# Substitutions in a minibinder against lysozyme

The target is lysozyme.

Target sequence: MKYGIDVSTWQEGLDFERAKILGYDFCICRIGYTGSGYNLDDLFVHNINEAKANGMELGVYYYSTATTAEEAEAEAEWLLDQMNTYLDGVDLSAGVWLDVETEAQRNLGADELTAVVMAWVNRMNAAGKYVGLYGSYDMFMNGMNIDSLPNYVPLWVAQYSSRNDLQLDKPNANIKIWQYSESGNVDGVNVDENVMYE

Starting binder sequence: MRVEYDENGEPTGSLVFETEADRSLFRASLQNPELVERLAEVAENPELAEEVREELKEYMDEEDVDELFERLDDGAAEAVRALAEARRR

Folding the sequences together gives this model.
Amino acid sequence: MKYGIDVSTWQEGLDFERAKILGYDFCICRIGYTGSGYNLDDLFVHNINEAKANGMELGVYYYSTATTAEEAEAEAEWLLDQMNTYLDGVDLSAGVWLDVETEAQRNLGADELTAVVMAWVNRMNAAGKYVGLYGSYDMFMNGMNIDSLPNYVPLWVAQYSSRNDLQLDKPNANIKIWQYSESGNVDGVNVDENVMYE
Amino acid sequence: MRVEYDENGEPTGSLVFETEADRSLFRASLQNPELVERLAEVAENPELAEEVREELKEYMDEEDVDELFERLDDGAAEAVRALAEARRR
């Protein structure tokens, strides 16, 4: 198992050398988010360069608000442009992730949201990118139909608990990462904490 | 480490990490679940403390082990038992 953090603009001042010393071997950086348009995370370039300089395995995630296939494909196209600009030749062994956590997405209906996220996955795969989905335990159990996902789509599940209940409840799901805490501490900077299986 | 309780006084299934030693124990318990069972035994059998300290040092820094034992009170012991139960499942 490997342990890691995920970071965004909320981790200003993070000491990545200290995070590595504490045993965090991978870092998943927010690259962008949908808000009023598509936005690069203000700290993305800093965070990815610092994680790389300190020998961490690298990943990225994109915060989605898509509720239609067309919106999901547009997010993917924008993300691909950013990856071509900032990540050419960079090994992303910690993955590329769609962050699915909005109320609108949760309330879309499980089969409909599953089709929306698969539009994103398919668009990314068409560009040669292997990608996965981030969501809460509730999102994966009730907001999506994860039994209908292809097994090559890995899951990054958030559940701040002593146990990963998604592993128990969905033993055939391709769960790669468990975000088990949102209260990690690197010299006073709060971080999300993760375990990667394998 | 503490068990988290909701507004009705019921455990939520979550643990509260108070120190880096708590985070280190949580990670070690994923690698070797028996460690938390052994630590839970110290709370009821203090004579085991030295032996269990040495077992924990195989997975954790000595500084973190020392902090765990220094802070091992009734609330921490409850949390360690909850973690042990979670690892048995």

Nothing here is measured in a laboratory: every structure and every effect is a computed prediction.

## F to D at position 17

Changing F to D at position 17 of the binder is predicted to weaken binding greatly. The original loop residue rests against the target's Y180, whereas the variant has no reliable placement on the target. A short, charged carboxylate is probably a poor partner for that aromatic surface. The starting design remains the reference, the best design so far.

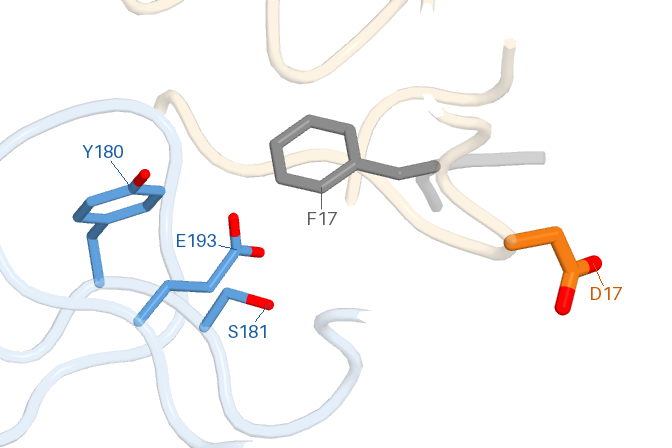
F to D at position 17, overlaid on the reference pose, with the old side chain in gray, the new one in orange and target residues Y180, S181 and E193 in blue. Each close-up shows one of several predicted models, with close polar atoms joined by dashes; some don't hold up in repeat predictions, and the text doesn't count them.

## F to L at position 26

The substitution of F to L at position 26 is predicted to diminish binding sharply. In the binder's first helix, F26 lies against the target's S162, W178 and Y180. With leucine, the binding mode becomes uncertain. Hydrophobicity alone seems insufficient here, perhaps because a broad ring is needed to span both aromatic partners. The reference keeps F26.

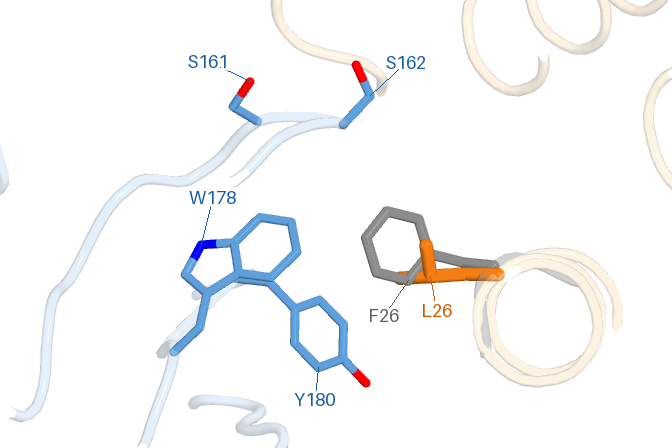
F to L at position 26, overlaid on the reference pose, beside target residues S162, W178 and Y180.

## L to S at position 15 and A to T at position 86

Together, L to S at position 15 and A to T at position 86 are predicted to weaken binding. The binder's loop residue L15 sits against the target's S162, while A86, in the fifth helix, only grazes target residues S162 and R163. The variant cannot be placed with confidence. Serine may sacrifice packing, or threonine may crowd its neighbors, but the effects cannot be separated. Neither is kept.

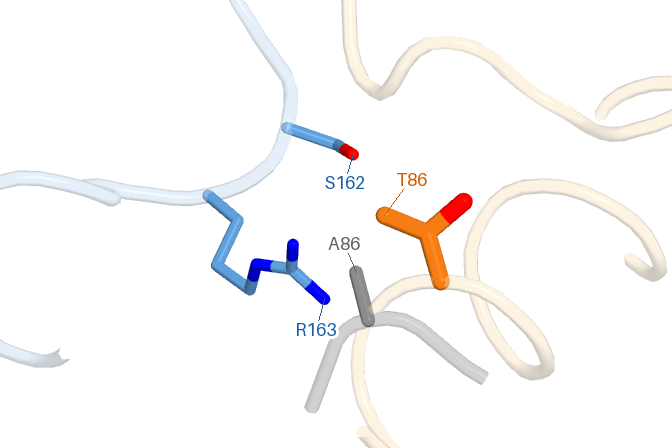
A to T at position 86, overlaid on the reference pose, near target residues S162 and R163.

## L to F at position 30

A design with L to F at position 30 is predicted to weaken binding severely. From the first helix, L30 nestles among the target's M1, Y3, W178 and V195. Phenylalanine yields no dependable arrangement, which suggests that a larger, rigid side chain fits this hydrophobic patch poorly. Leucine stays.

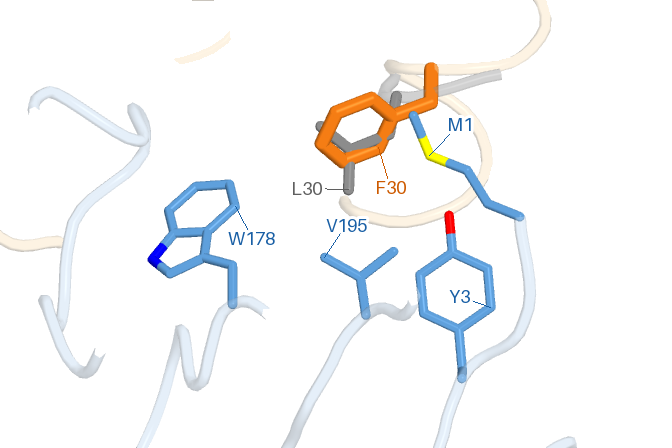
L to F at position 30, among target residues M1, Y3, W178 and V195.

## F to I at position 17

The change of F to I at position 17 is predicted to leave binding essentially unchanged. Isoleucine only brushes the target's Y180, where phenylalanine makes fuller contact, but the binder's E20 gains a salt bridge to the target's R18. The loss and gain may offset each other. The reference stays as it is.

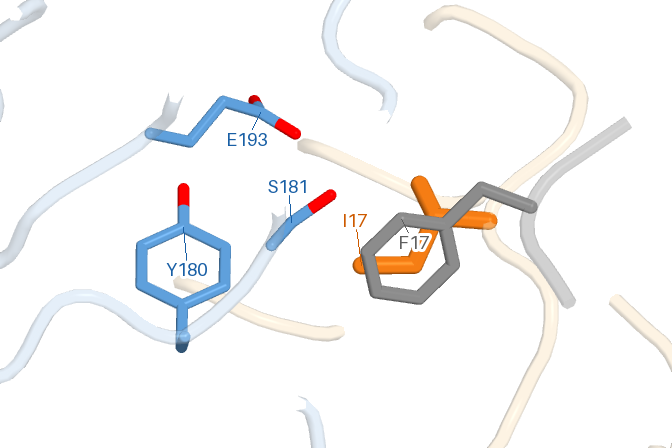
F to I at position 17, with target residues Y180, S181 and E193.

## F to L at position 17 and A to G at position 86

Combining F to L at position 17 with A to G at position 86 is predicted to strengthen binding. L17 preserves the packing against the target's Y180 and adds a backbone hydrogen bond to its S183. G86, like alanine, has only marginal contact with target residues S162 and R163.

Elsewhere, the binder's L15 pairs backbone to backbone with the target's Y160, binder R23 packs against target E193, and the backbone of binder A82 hydrogen-bonds to target S162. The binder may be settling closer, though neither substitution can be credited alone. This design becomes the reference.

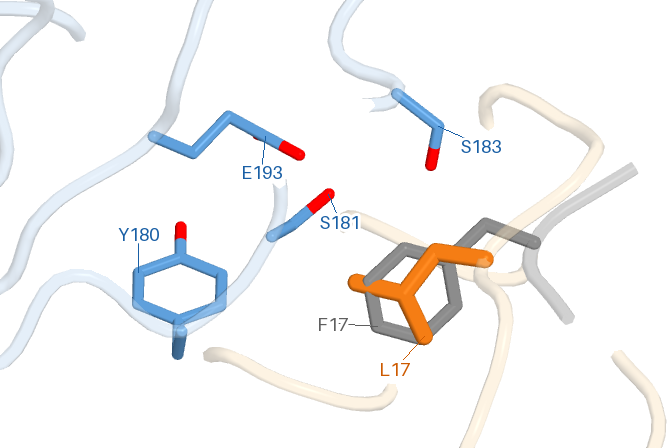
F to L at position 17, with target residues Y180, S181, S183 and E193.

## R to S at position 23

Substituting R to S at position 23 is predicted to boost binding. In the first helix, arginine forms a salt bridge with the target's E193, packs against its G184 and E193, and hydrogen-bonds to its S183 backbone. Serine simply hydrogen-bonds to E193.

Binder L17 now also meets target S181, and binder E20 gains a salt bridge to target R18 and packing against target L22. Meanwhile, binder residues G13, L30 and L83 lose contacts with the target's S161, M1 and S162, respectively. A small side chain plausibly lets the helix seat itself better, outweighing these losses. S23 joins the reference.

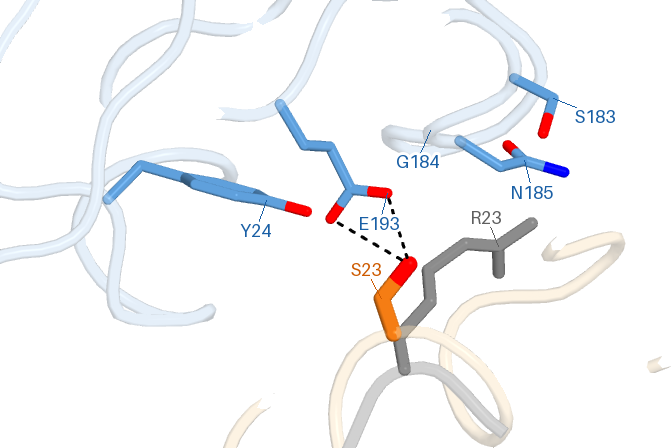
R to S at position 23, with target residues Y24, S183, G184 and E193.

## E to A at position 78

The substitution of E to A at position 78 is predicted to strengthen binding. Neither residue makes a persistent contact with the target from this site in the fifth helix, so direct contacts do not explain the result. The effect may be indirect: the backbones of binder G13 and R27 gain hydrogen bonds to target S161 and Y3, respectively, and binder L83 again rests on target S162. A78 is carried into the new reference.

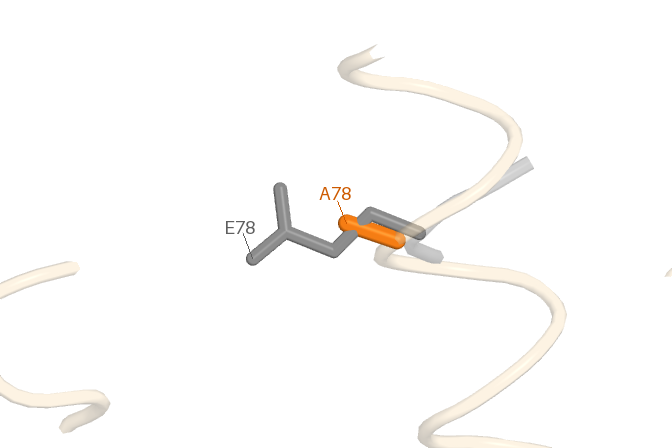
E to A at position 78, with no target residue near enough to be shown.

## S to K at position 23

Changing S to K at position 23 is predicted to diminish binding greatly. Serine hydrogen-bonds to the target's E193, while the lysine design has no well-defined binding mode. Lysine could in principle pair with that carboxylate, but its length may disturb the fit of the helix. Serine is retained.

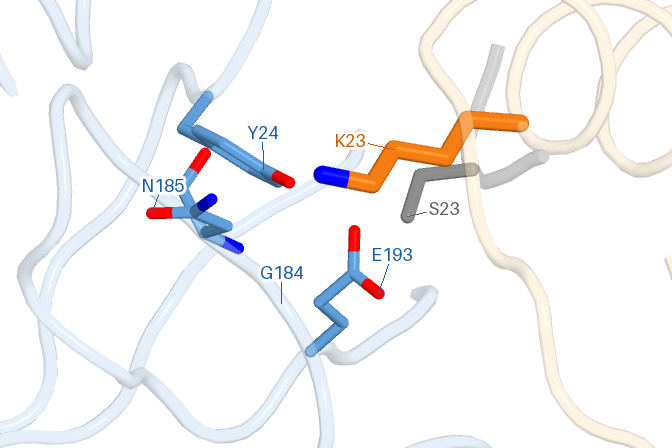
S to K at position 23, with target residues Y24, G184, N185 and E193.

## F to Y at position 26 and R to Y at position 87

The pairing of F to Y at position 26 with R to Y at position 87 is predicted to weaken binding sharply. In the reference, F26 lies against the target's W178 and Y180, and R87 hydrogen-bonds to the target's S162 backbone. The variant's placement is unreliable. Burying a hydroxyl at position 26 or losing arginine's bond could each be costly, and both substitutions are dropped.

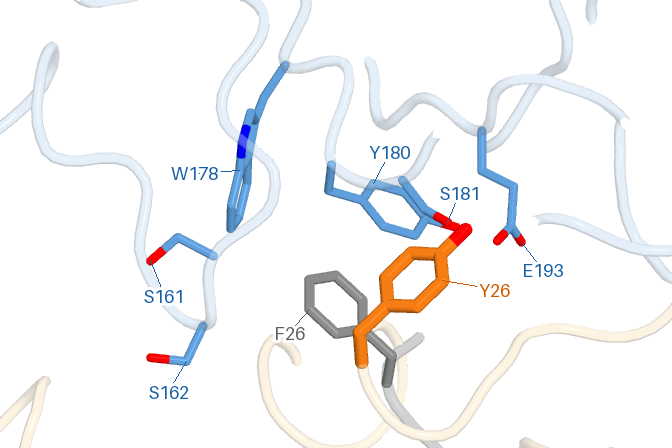
F to Y at position 26, overlaid on the reference pose, near target residues S162, W178, Y180 and E193.

## R to S at position 87

On its own, R to S at position 87 is predicted to diminish binding greatly. Arginine reaches from the fifth helix to the backbone of the target's S162, a residue that serine scarcely contacts. The backbone hydrogen bond from binder R27 to target Y3 also disappears. A long hydrogen-bond donor appears to help anchor the binder, and R87 stays.

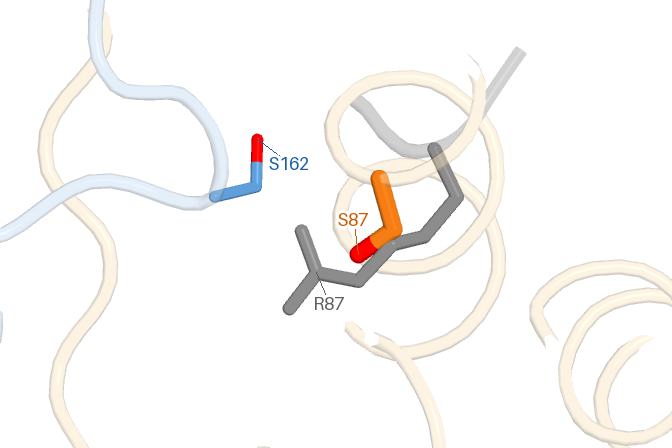
R to S at position 87, beside target residue S162.

## E to I at position 20

A design carrying E to I at position 20 is predicted to weaken binding severely. In the first helix, E20 forms a salt bridge with the target's R18 and leans on its L22, despite the nearby like charge of target D187. Isoleucine gives no trustworthy complex. The salt bridge is probably worth more than relief from that repulsion, and the reference keeps glutamate.

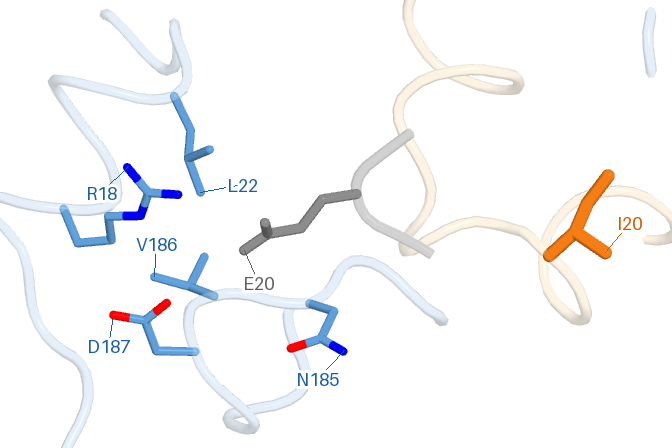
E to I at position 20, overlaid on the reference pose, near target residues R18, L22 and D187.

## S to T at position 14 and E to L at position 20

Jointly, S to T at position 14 and E to L at position 20 are predicted to diminish binding sharply. The loop residue S14 only skims the target's Y160, whereas E20 pairs with the target's R18. No clear binding mode emerges. Loss of the charge is a plausible cause, as with isoleucine, although threonine may contribute. Neither substitution is adopted.

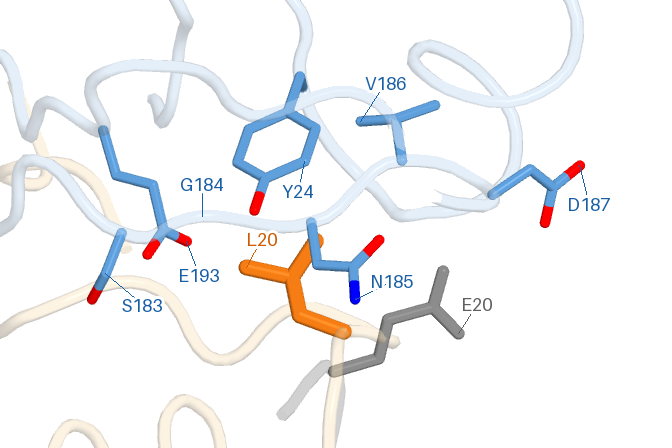
E to L at position 20, overlaid on the reference pose, near target residues N185, V186 and D187.

## R to L at position 27

The change of R to L at position 27 is predicted to weaken binding greatly. This first-helix arginine packs against the target's Y3 and Y24 and forms a salt bridge with its E193. It also hydrogen-bonds to target Y24 and the target's L22 backbone, while its own backbone bonds to Y3. The leucine design cannot be positioned reliably, probably because a nonpolar side chain cannot sustain this network. R27 remains.

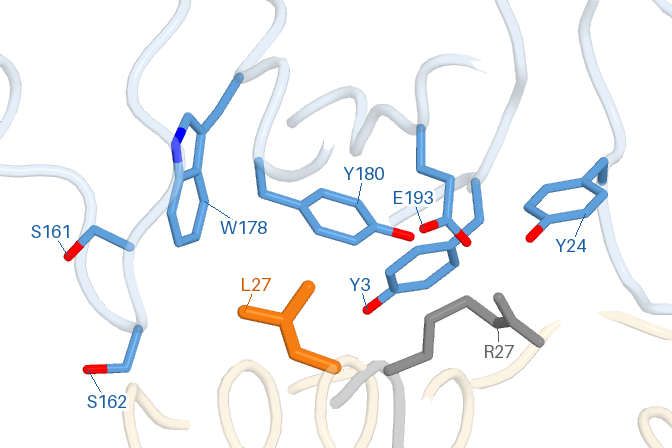
R to L at position 27, with target residues Y3, Y24 and E193.

## S to H at position 23 and L to W at position 30

Introducing S to H at position 23 alongside L to W at position 30 is predicted to diminish binding severely. In the reference, S23 bonds to the target's E193, and L30 fits against the target's Y3 and V195. The variant's contacts are uncertain. Both substitutions add bulk to the binding face of the first helix, and either could obstruct it. Both are discarded.

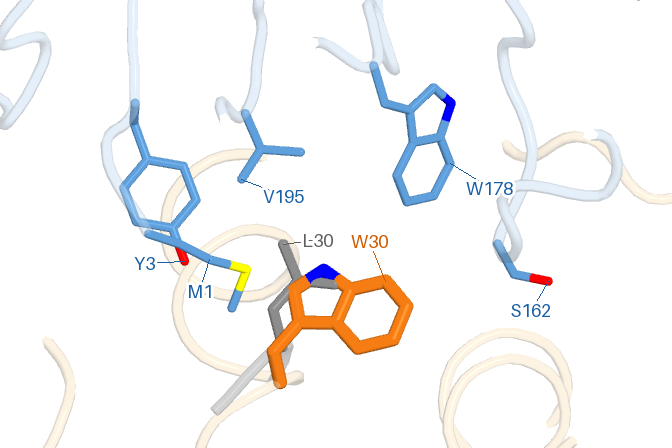
L to W at position 30, overlaid on the reference pose, among target residues M1, Y3, W178 and V195.

## L to F at position 15

Substituting L to F at position 15 is predicted to weaken binding. Phenylalanine keeps the backbone pairing with the target's Y160 and the packing against its S161, but loses leucine's contact with target S162. The flat ring seems to follow this target loop less closely. The reference retains L15.

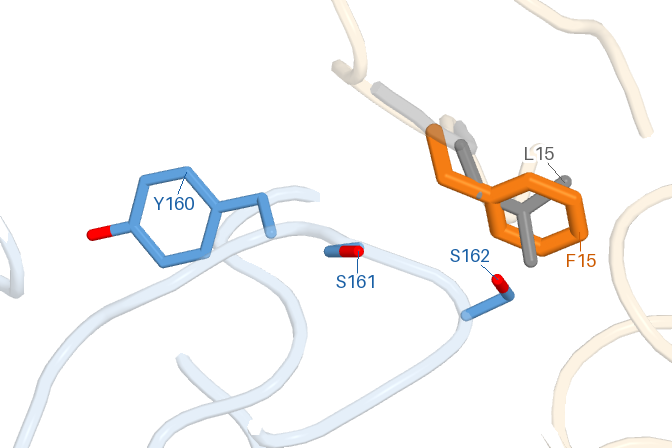
L to F at position 15, with target residues Y160, S161 and S162.

## S to Q at position 23

The substitution of S to Q at position 23 is predicted to diminish binding greatly. Glutamine could donate a hydrogen bond to the target's E193, as serine does, yet it yields no convincing placement. Polarity apparently does not compensate for the extra length, and serine stays.

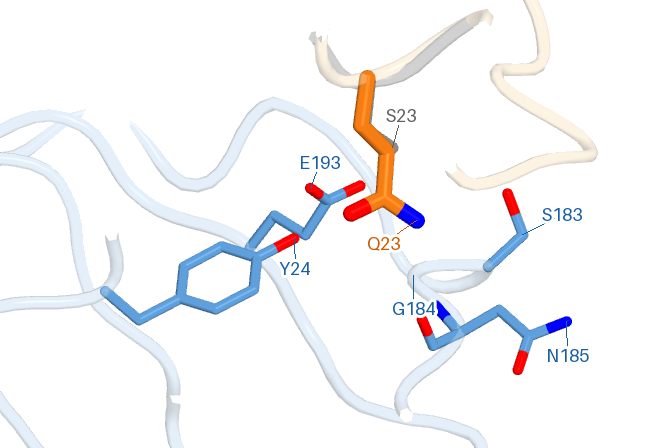
S to Q at position 23, overlaid on the reference pose, near target residues Y24, S183, G184 and E193.

## S to W at position 23

Changing S to W at position 23 is predicted to weaken binding sharply. A bulky indole replaces the hydroxyl that bonds to the target's E193, and the binding mode is left unresolved. Crowding is a likely cause, although flexible arginine is accommodated here in earlier designs. The reference is unchanged.

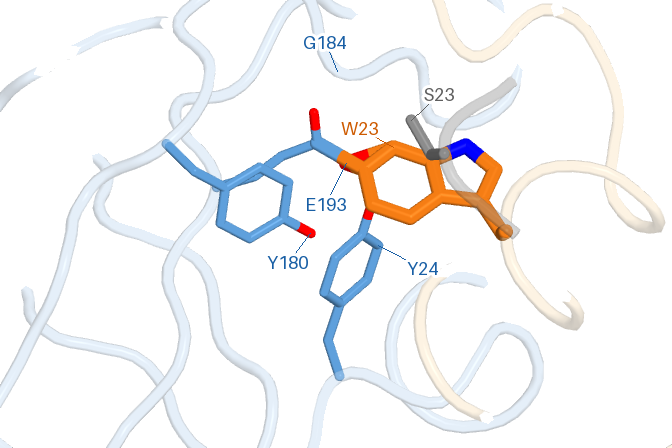
S to W at position 23, with target residues Y24, Y180, G184 and E193.

## What this target favors

The best design overall combines F to L at position 17, R to S at position 23, E to A at position 78 and A to G at position 86. Relative to the start, this set is predicted to strengthen binding greatly, and its interface is modelled with confidence.

Final binder sequence: MRVEYDENGEPTGSLVLETEADSSLFRASLQNPELVERLAEVAENPELAEEVREELKEYMDEEDVDELFERLDDGAAAAVRALAEGRRR

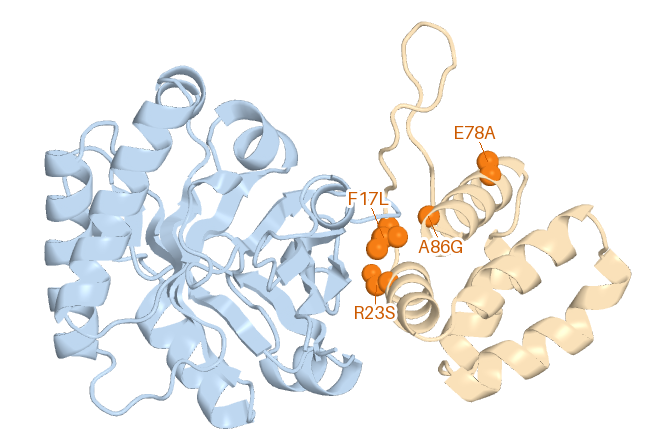
The whole final complex, with the target in pale blue, the binder in pale orange and side chains that differ from the start as orange spheres.

The predictions favor closely fitted hydrophobic residues on the binder: phenylalanine at position 26 against the target's W178 and Y180, leucine at 30 against its Y3 and V195, and leucine at 15 along its loop from Y160 to S162. Position 17 suits a nonpolar partner for target Y180, with some freedom of shape.

The favored polar residues are glutamate at binder position 20 for target R18, a small serine at 23 for target E193, arginine at 27 for target Y3, L22, Y24 and E193, and arginine at 87 for the target's S162 backbone. Away from direct contact, alanine is preferred to glutamate at 78.

The predictions argue against aspartate at binder position 17, aromatic rings at 15 or 30, removal of the ring at 26, nonpolar replacements at 20 or 27, larger side chains at 23 and a short one at 87.